The binder covered the strands near the C-terminus of UPF0102 protein COT97_00135, from Candidatus Falkowbacteria, together with neighbouring loops and one side of a helix. This surface mixed exposed backbone with hydrophobic and charged side chains. All structures and binding effects described here were computed rather than measured, however plausible they seem.

Target sequence: MSNIKKKIGNWGEENAARFLINRGYAIVQKNYHSRYGEIDIICTKDDELIFVEVKTRRQGGLGSGEESVDYKKRQKIRLTIEDYLQKHETKGFPQFDVIVIELNGVKQKINHYRSVEI

Starting antibody Fv: VH: EVQLVESGGGVVQPGRSLRLSCAASGFTGNALNMHWVRQAPGKGLEWVAVIILVANKKYYADSVKGRFTISRDNSKSTLYLQMNNLRAEDTAVYYCARPLTGIKDTDGPPTPVLAYWGQGTLVTVSS VL: QSVLTQPPSVSAAPGQKVTISCSGSSSLLGRNGVSWYQQLPGTAPKLLIYDNSYRPSGIPDRFSGSKSGTSATLGITGLQTGDEADYYCGTWDKRRFNAVFGGGTKLTVL

Structure prediction before any mutation:
Amino acid sequence: MSNIKKKIGNWGEENAARFLINRGYAIVQKNYHSRYGEIDIICTKDDELIFVEVKTRRQGGLGSGEESVDYKKRQKIRLTIEDYLQKHETKGFPQFDVIVIELNGVKQKINHYRSVEI
Amino acid sequence: EVQLVESGGGVVQPGRSLRLSCAASGFTGNALNMHWVRQAPGKGLEWVAVIILVANKKYYADSVKGRFTISRDNSKSTLYLQMNNLRAEDTAVYYCARPLTGIKDTDGPPTPVLAYWGQGTLVTVSS
Amino acid sequence: QSVLTQPPSVSAAPGQKVTISCSGSSSLLGRNGVSWYQQLPGTAPKLLIYDNSYRPSGIPDRFSGSKSGTSATLGITGLQTGDEADYYCGTWDKRRFNAVFGGGTKLTVL
Repeated sequence: MSNIKKKIGNWGEENAARFLINRGYAIVQKNYHSRYGEIDIICTKDDELIFVEVKTRRQGGLGSGEESVDYKKRQKIRLTIEDYLQKHETKGFPQFDVIVIELNGVKQKINHYRSVEI
Repeated sequence: EVQLVESGGGVVQPGRSLRLSCAASGFTGNALNMHWVRQAPGKGLEWVAVIILVANKKYYADSVKGRFTISRDNSKSTLYLQMNNLRAEDTAVYYCARPLTGIKDTDGPPTPVLAYWGQGTLVTVSS
Repeated sequence: QSVLTQPPSVSAAPGQKVTISCSGSSSLLGRNGVSWYQQLPGTAPKLLIYDNSYRPSGIPDRFSGSKSGTSATLGITGLQTGDEADYYCGTWDKRRFNAVFGGGTKLTVL
């Protein structure tokens, strides 16, 4: 179970990165780690700096739309973004996004939720 | 129901100080940025300041830079505007504003847009 | 004098269509999305359109927006007397970290 979920998550992050590149984003870093947590993708477009959480779901286990980020995870994400900004000189306006990939047999559906609260 | 409520406006003499508050309620998380916008009587909207919480960065309109300080108390979900050395031209209704969040199905990065506004609080600076 | 230019007023009869323009520099409107706000008398501004053409939930589709180059347009069809308000275009200058508003357009429904 955990190995299958890890493979699906890795696939999801790769597909999210490709989705972003196809939409004109430049990937800065994947899987940024801090002592507080991690950020799946960091990217830029049009002088914006965007921190991305990727969620992958299988058919049958989901309600559609954005999955809520629980309170403790929001705190970890916020602290990890702050850690990144302290260690890197950046110009962009920081923004947190969520990409949800839903699997439906051989098809995938990617939803990009922009400017999500943490 | 989400809500923004400003308070702290009033009548003050030039050169004095005033502190505005904006209480946020009903939101599920913290906004990454919050804004103050003002409107002088009979005039248009003028942006005043933004605080970008995760970057701990603050930006101001030139007209208020050095006199106004935006701040936030995350434990109380409250935004502040400290206004020092007030001038007659600072007379306005002051709104706090919060961006639209969770935007779906748009192309390219979103412009921060002010979707949530309080009712405003009037500041009058006169002798 | 606003960096975003709007006509000071427009008017039309109930049921008609009106458009409100907003123009700016290529460095501002050529690079950044446009939002539109309605301000009814005595009230706070209300977001009508974001990112040039998108409506937030609860805004009827008789409000529409578009942008071409350095010019943006708000369209209102089926005018109602309740649409009588001031309308502002706005944008966020990502490079200077400030918001910019147009001078506003007063819509009168005759």

Residues were numbered sequentially along each chain, not by an antibody convention. Each round edited the reference, meaning the best design so far.

## Round 1: heavy-chain P109I

With heavy-chain P109I, the binder was predicted to grip the target about as tightly as the reference did. This CDR-H3 proline had rested against target K45 and D46, whereas isoleucine found no lasting partner and the binder sat differently. The proline's contacts appeared dispensable, and the reference stood.

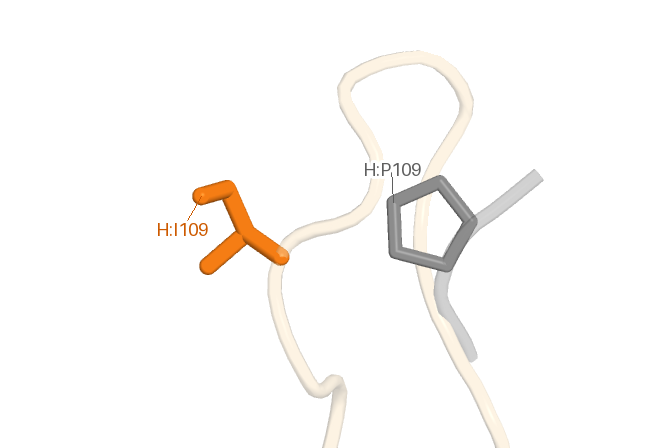
Heavy-chain P109I, with the old binder laid onto the new pose, uses the close-up colours of gray for old side chains, orange for new and blue for target residues, though none of the last is near enough to draw. Here and below, any dashes link polar atoms that lie close in one sampled model; the text counts only contacts that most of the models share.

## Round 2: light-chain R95K

Predicted binding by the light-chain R95K variant resembled that of the reference. In CDR-L3, arginine had formed a salt bridge with target D47. Lysine preserved the charge but made no steady contact, suggesting that the bridge contributed little. The edit was not kept.

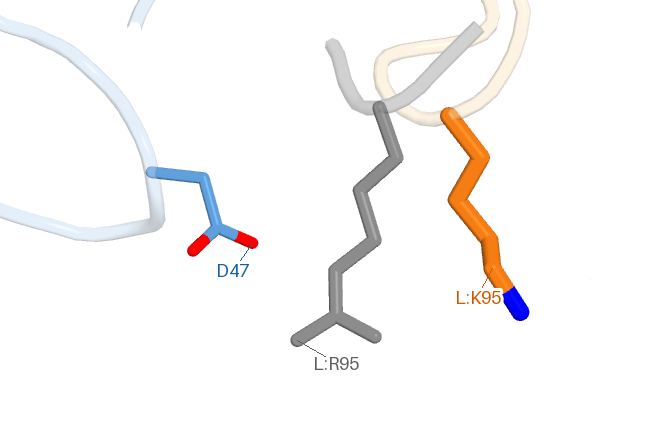
Light-chain R95K is shown with target D47.

## Round 3: heavy-chain N33S + V54P

When introduced together, heavy-chain N33S + V54P impaired modelled binding. Serine in CDR-H1 still touched target F93, as asparagine had. In CDR-H2, valine had lain against target I81 and P94, while proline met I81, E82 and L85 on the helix. Proline may have strained the loop, but the two effects could not be separated, and both edits were dropped.

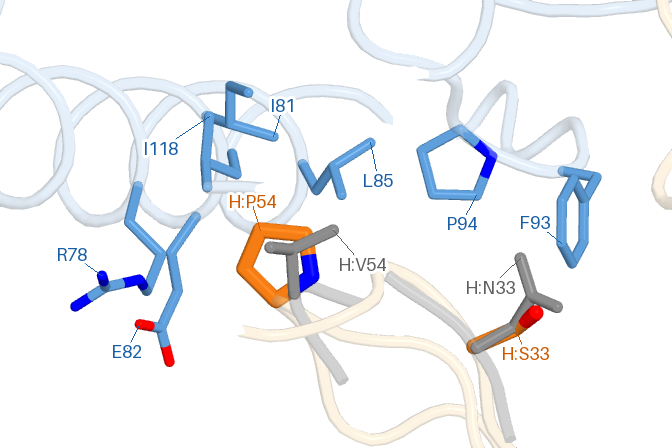
Heavy-chain N33S + V54P appears with target residues including I81, E82, L85, F93 and P94.

## Round 4: heavy-chain T28W + R98S

Heavy-chain T28W + R98S greatly weakened predicted binding. The backbone of T28 in CDR-H1 had hydrogen-bonded to target R74, and R98 in CDR-H3 had formed a salt bridge with target E117. The variant could not be placed reliably on the target. Tryptophan's bulk, the lost positive charge or both could have been responsible. The reference was retained.

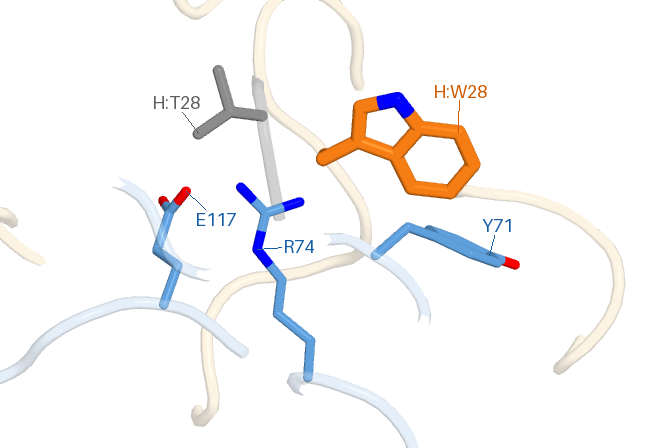
Heavy-chain T28W is shown near target Y71, R74 and E117, with the variant laid onto the earlier pose.

## Round 5: heavy-chain T101R

Once heavy-chain T101R was made, the binder was expected to hold the target more loosely than the reference did. This CDR-H3 threonine had nestled against target E117. Arginine might seem a natural partner for glutamate, yet the variant's binding position was uncertain. Its long side chain may have fitted poorly, and it was discarded.

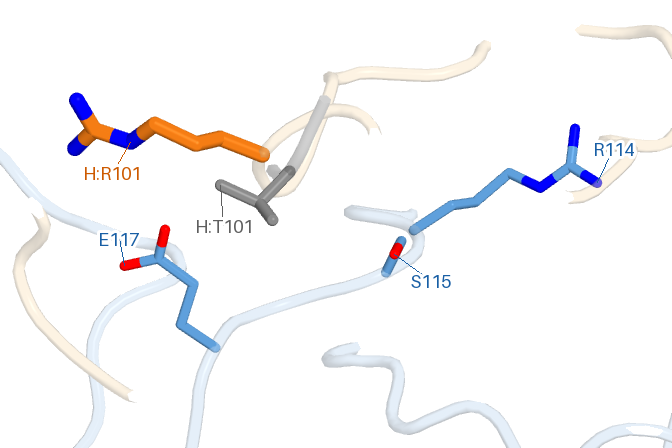
Heavy-chain T101R is drawn with target R114, S115 and E117.

## Round 6: heavy-chain T101I + D105E

Computed binding by the heavy-chain T101I + D105E variant trailed that of the reference. Isoleucine kept threonine's contact with target E117 but offered no hydroxyl to its carboxylate. Further along CDR-H3, D105 had only grazed target H112, whereas E105 formed a backbone-to-backbone hydrogen bond with it. Heavy-chain P109 also gained a backbone hydrogen bond to target R114. These gains did not explain the decline, and neither edit was kept.

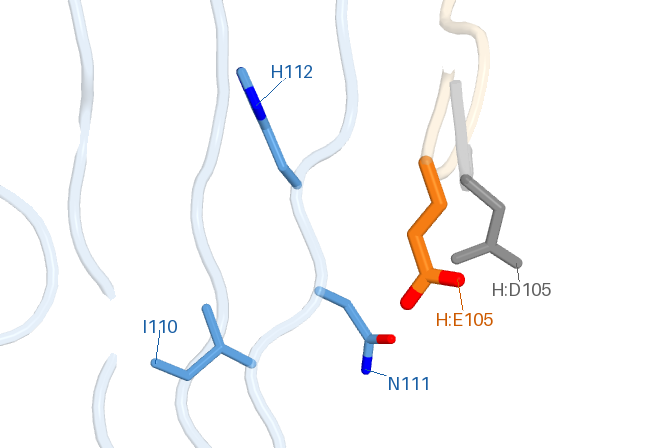
Heavy-chain D105E is shown with target I110, N111 and H112.

## Round 7: heavy-chain T101I + G108L

In this binder, heavy-chain T101I + G108L severely impaired predicted binding. T101 had touched target E117, and the backbone of G108 had hydrogen-bonded to target R114. No dependable arrangement emerged for the variant. Because T101I had allowed a defined complex in round 6, suspicion fell on the loss of glycine's flexibility in CDR-H3, although G108L was never tested alone. The pair was rejected.

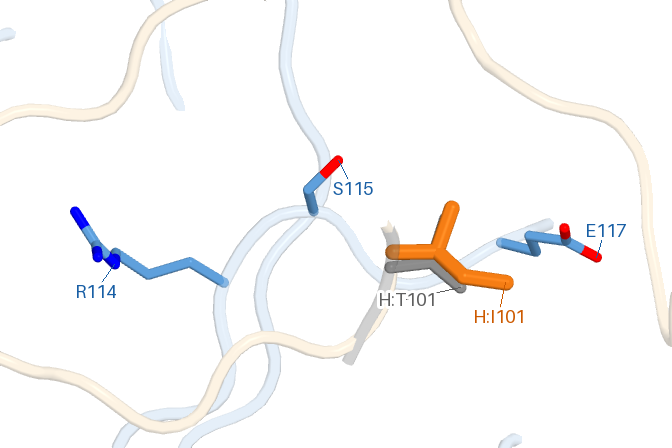
Heavy-chain T101I appears with target R114, S115 and E117.

## Round 8: heavy-chain N30R + N33L

Heavy-chain N30R + N33L sharply weakened modelled binding. In CDR-H1, N30 had used both its backbone and its side chain to hydrogen-bond to the backbone of target I118, while N33 had touched target F93. The variant's position on the target was unresolved. Either larger side chain might have disturbed this close fit, and the reference stayed unchanged.

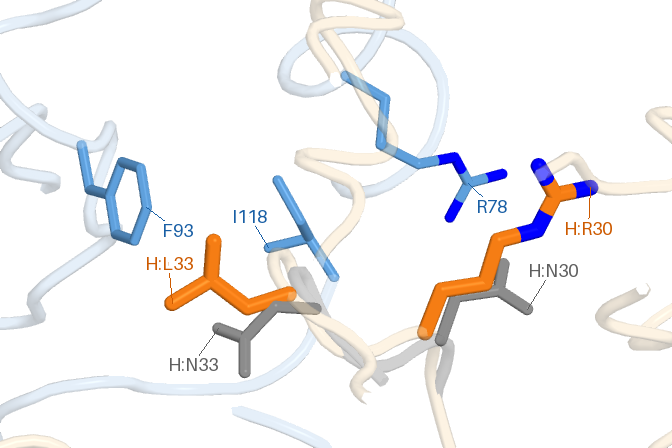
Heavy-chain N30R + N33L is drawn with target R78, F93 and I118.

## Round 9: light-chain K94R

With light-chain K94R, the predicted grip was about as tight as that of the reference. The CDR-L3 lysine had formed a salt bridge with target E48. Arginine instead lay against target D46 and hydrogen-bonded to its backbone. This acidic patch seemed to accommodate either basic residue, and lysine was retained.

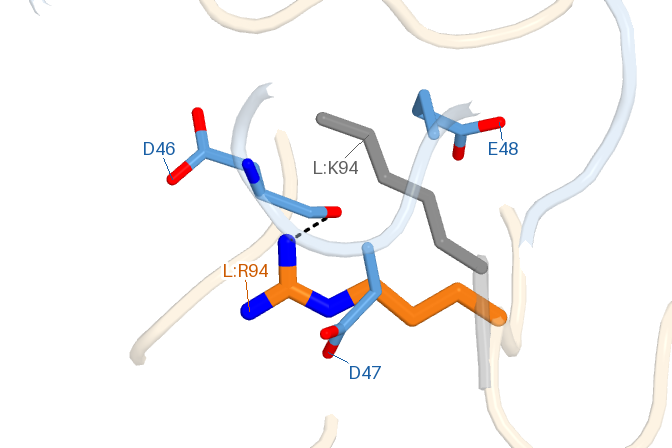
Light-chain K94R is shown with target D46, D47 and E48.

## Round 10: heavy-chain P110H

Predicted binding by the heavy-chain P110H variant surpassed that of the reference. This CDR-H3 proline had touched only target R114. Histidine hydrogen-bonded to target Y25, Q95 and R114 and also contacted K45 and E48, while heavy-chain R98 settled against target E117. An imidazole ring can both donate and accept hydrogen bonds, which probably suited this polar site. The variant became the reference.

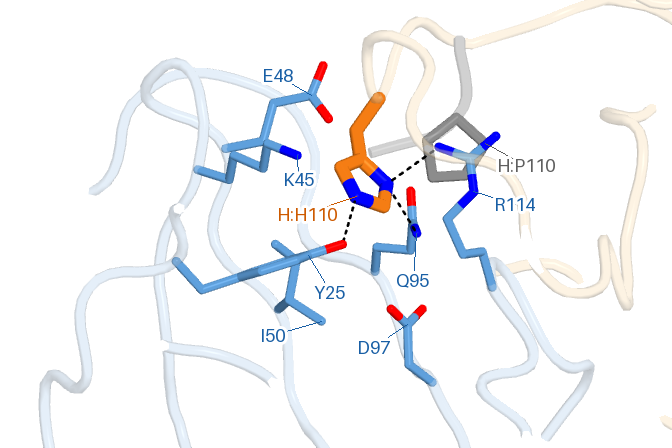
Heavy-chain P110H appears among target residues including Y25, K45, E48, Q95 and R114.

## Round 11: heavy-chain T106E

When added to the new reference, heavy-chain T106E impaired computed binding. The CDR-H3 threonine had hydrogen-bonded to target R114, whereas the glutamate's backbone bonded to target R23. New contacts arose with target Y25, K45 and T90, but heavy-chain H110 lost touch with target E48, and heavy-chain R98 no longer lay snugly against target E117. The rearrangement apparently cost more than it returned, so the edit was dropped.

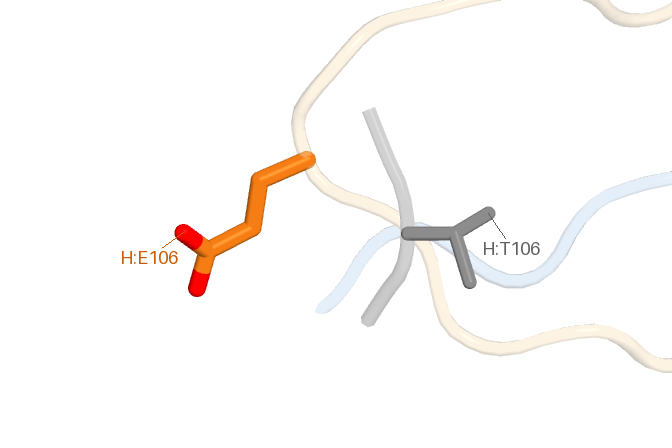
Heavy-chain T106E is shown with the old binder laid onto the new pose and no target residue close enough to draw.

## Round 12: heavy-chain I103V

Heavy-chain I103V improved predicted binding. Both residues made the same backbone-to-backbone hydrogen bond from CDR-H3 to target R114. Elsewhere, light-chain F97 shifted its contact from target K91 toward F93, and heavy-chain R98 lost its close fit against target E117. The contacts gave no clear reason for the gain, though valine retained a strand-favoring branched shape with less bulk. The edit joined P110H in the reference.

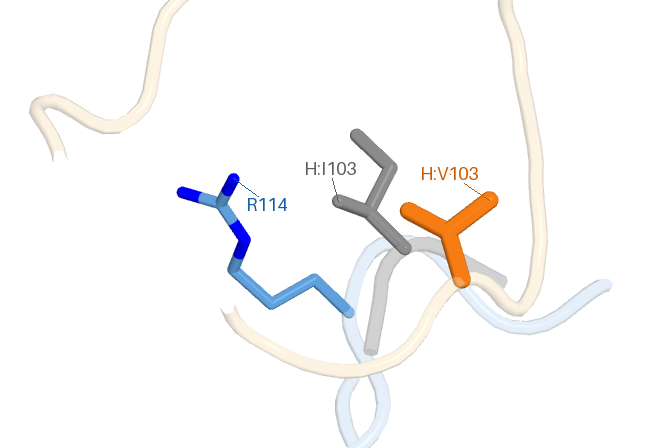
Heavy-chain I103V is drawn beside target R114.

## Round 13: light-chain F97Y

Once light-chain F97Y was made, the binder was expected to hold on about as firmly as the reference did. Both CDR-L3 rings lay against target G92 and F93. Tyrosine added a hydrogen bond to the G92 backbone, while heavy-chain V54 lost contact with target P94. The hydroxyl brought no evident net benefit, and phenylalanine stayed.

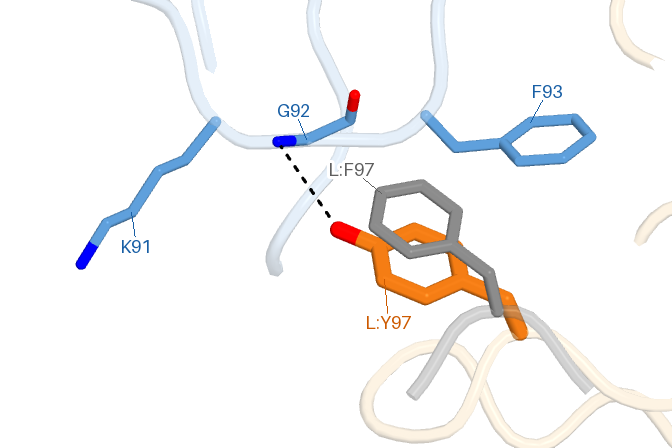
Light-chain F97Y is shown with target K91, G92 and F93.

## Round 14: heavy-chain G29L + L32K

Modelled binding by the heavy-chain G29L + L32K variant fell far behind that of the reference. In CDR-H1, the G29 backbone had hydrogen-bonded to target E117, and L32 had rested against target Q95, F96 and I118. No trustworthy complex was obtained. Crowding at the glycine site or a charge in largely hydrophobic surroundings could each account for this. Both edits were discarded.

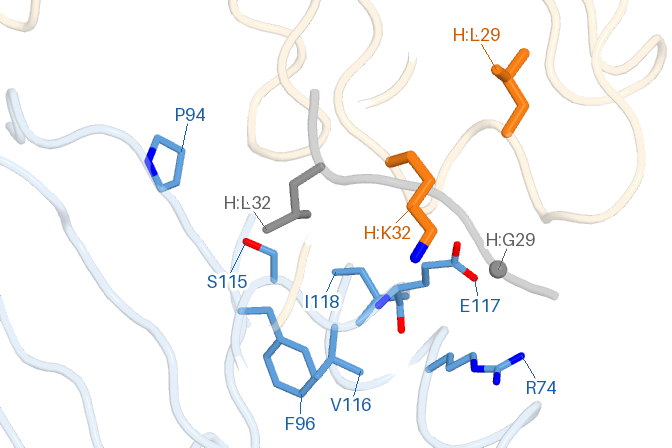
Heavy-chain G29L + L32K, laid onto the earlier pose, appears with target residues including P94, F96, E117 and I118.

## Round 15: heavy-chain P112K + V113P

When introduced together, heavy-chain P112K + V113P improved predicted binding. In CDR-H3, P112 had touched target F93. Lysine kept that contact and added a salt bridge to target E48 and a hydrogen bond to Q95, despite approaching the like-charged target R114. Light-chain D51 lost a salt bridge to R114. Neither valine nor proline at heavy-chain position 113 engaged the target steadily, though proline may have shaped the loop. The gain could be credited only to the pair, which was carried forward.

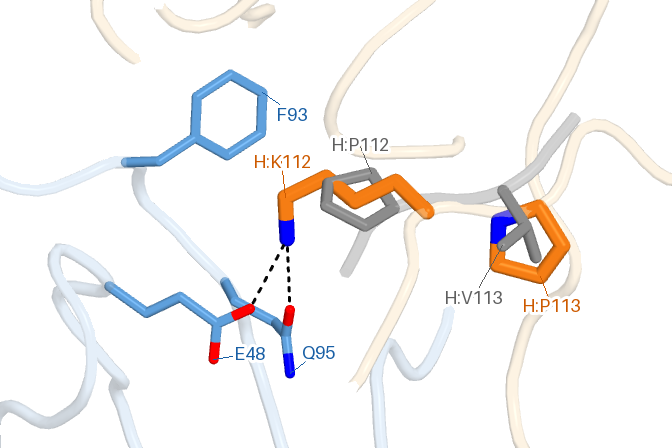
Heavy-chain P112K + V113P is drawn with target E48, F93 and Q95.

## The final design and the target's preferences

The best design carried heavy-chain I103V + P110H + P112K + V113P, all in CDR-H3. It was predicted to bind far better than the starting antibody, with a confidently modelled interface.

Final sequence: VH: EVQLVESGGGVVQPGRSLRLSCAASGFTGNALNMHWVRQAPGKGLEWVAVIILVANKKYYADSVKGRFTISRDNSKSTLYLQMNNLRAEDTAVYYCARPLTGVKDTDGPHTKPLAYWGQGTLVTVSS VL: QSVLTQPPSVSAAPGQKVTISCSGSSSLLGRNGVSWYQQLPGTAPKLLIYDNSYRPSGIPDRFSGSKSGTSATLGITGLQTGDEADYYCGTWDKRRFNAVFGGGTKLTVL

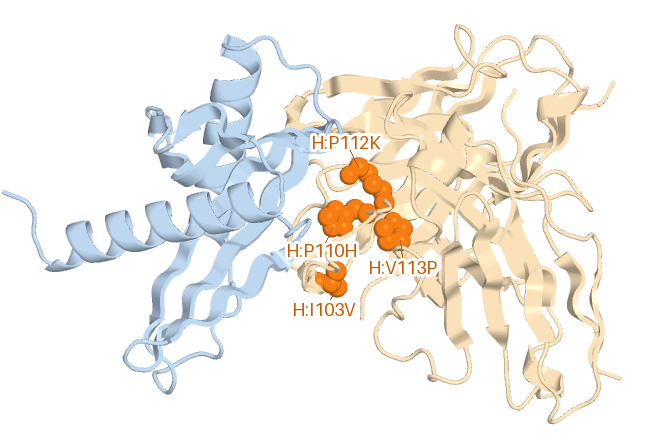
The whole final complex shows the target in pale blue, the binder in pale orange and the changed side chains as orange spheres.

The predictions favored a binder that paired with the target's exposed C-terminal backbone. Heavy-chain G102, V103 and D105 did so along target H112, R114 and S115, with valine preferred to isoleucine, and heavy-chain N30 held target I118. Target E117 was met by the charge of heavy-chain R98 and by hydrogen bonds from heavy-chain T28, G29 and T101.

The hydrophobic surface around target F93 and P94 was covered mainly by aliphatic heavy-chain L32 and I52 and aromatic light-chain W92 and F97, while heavy-chain V54 lay against the helix. Beside it, target E48, Q95 and R114 appeared to favor side chains able to make polar contacts: histidine at heavy-chain 110, which finally engaged only R114, and lysine at 112, tested only with proline at 113.

The predictions argued against arginine at heavy-chain 101 and glutamate at 106. They also discouraged enlarging the small CDR-H1 residues, replacing heavy-chain G108, removing the charge of heavy-chain R98 or putting a charge at heavy-chain 32, although those warnings all came from paired edits. Conservative exchanges in CDR-L3 made little predicted difference.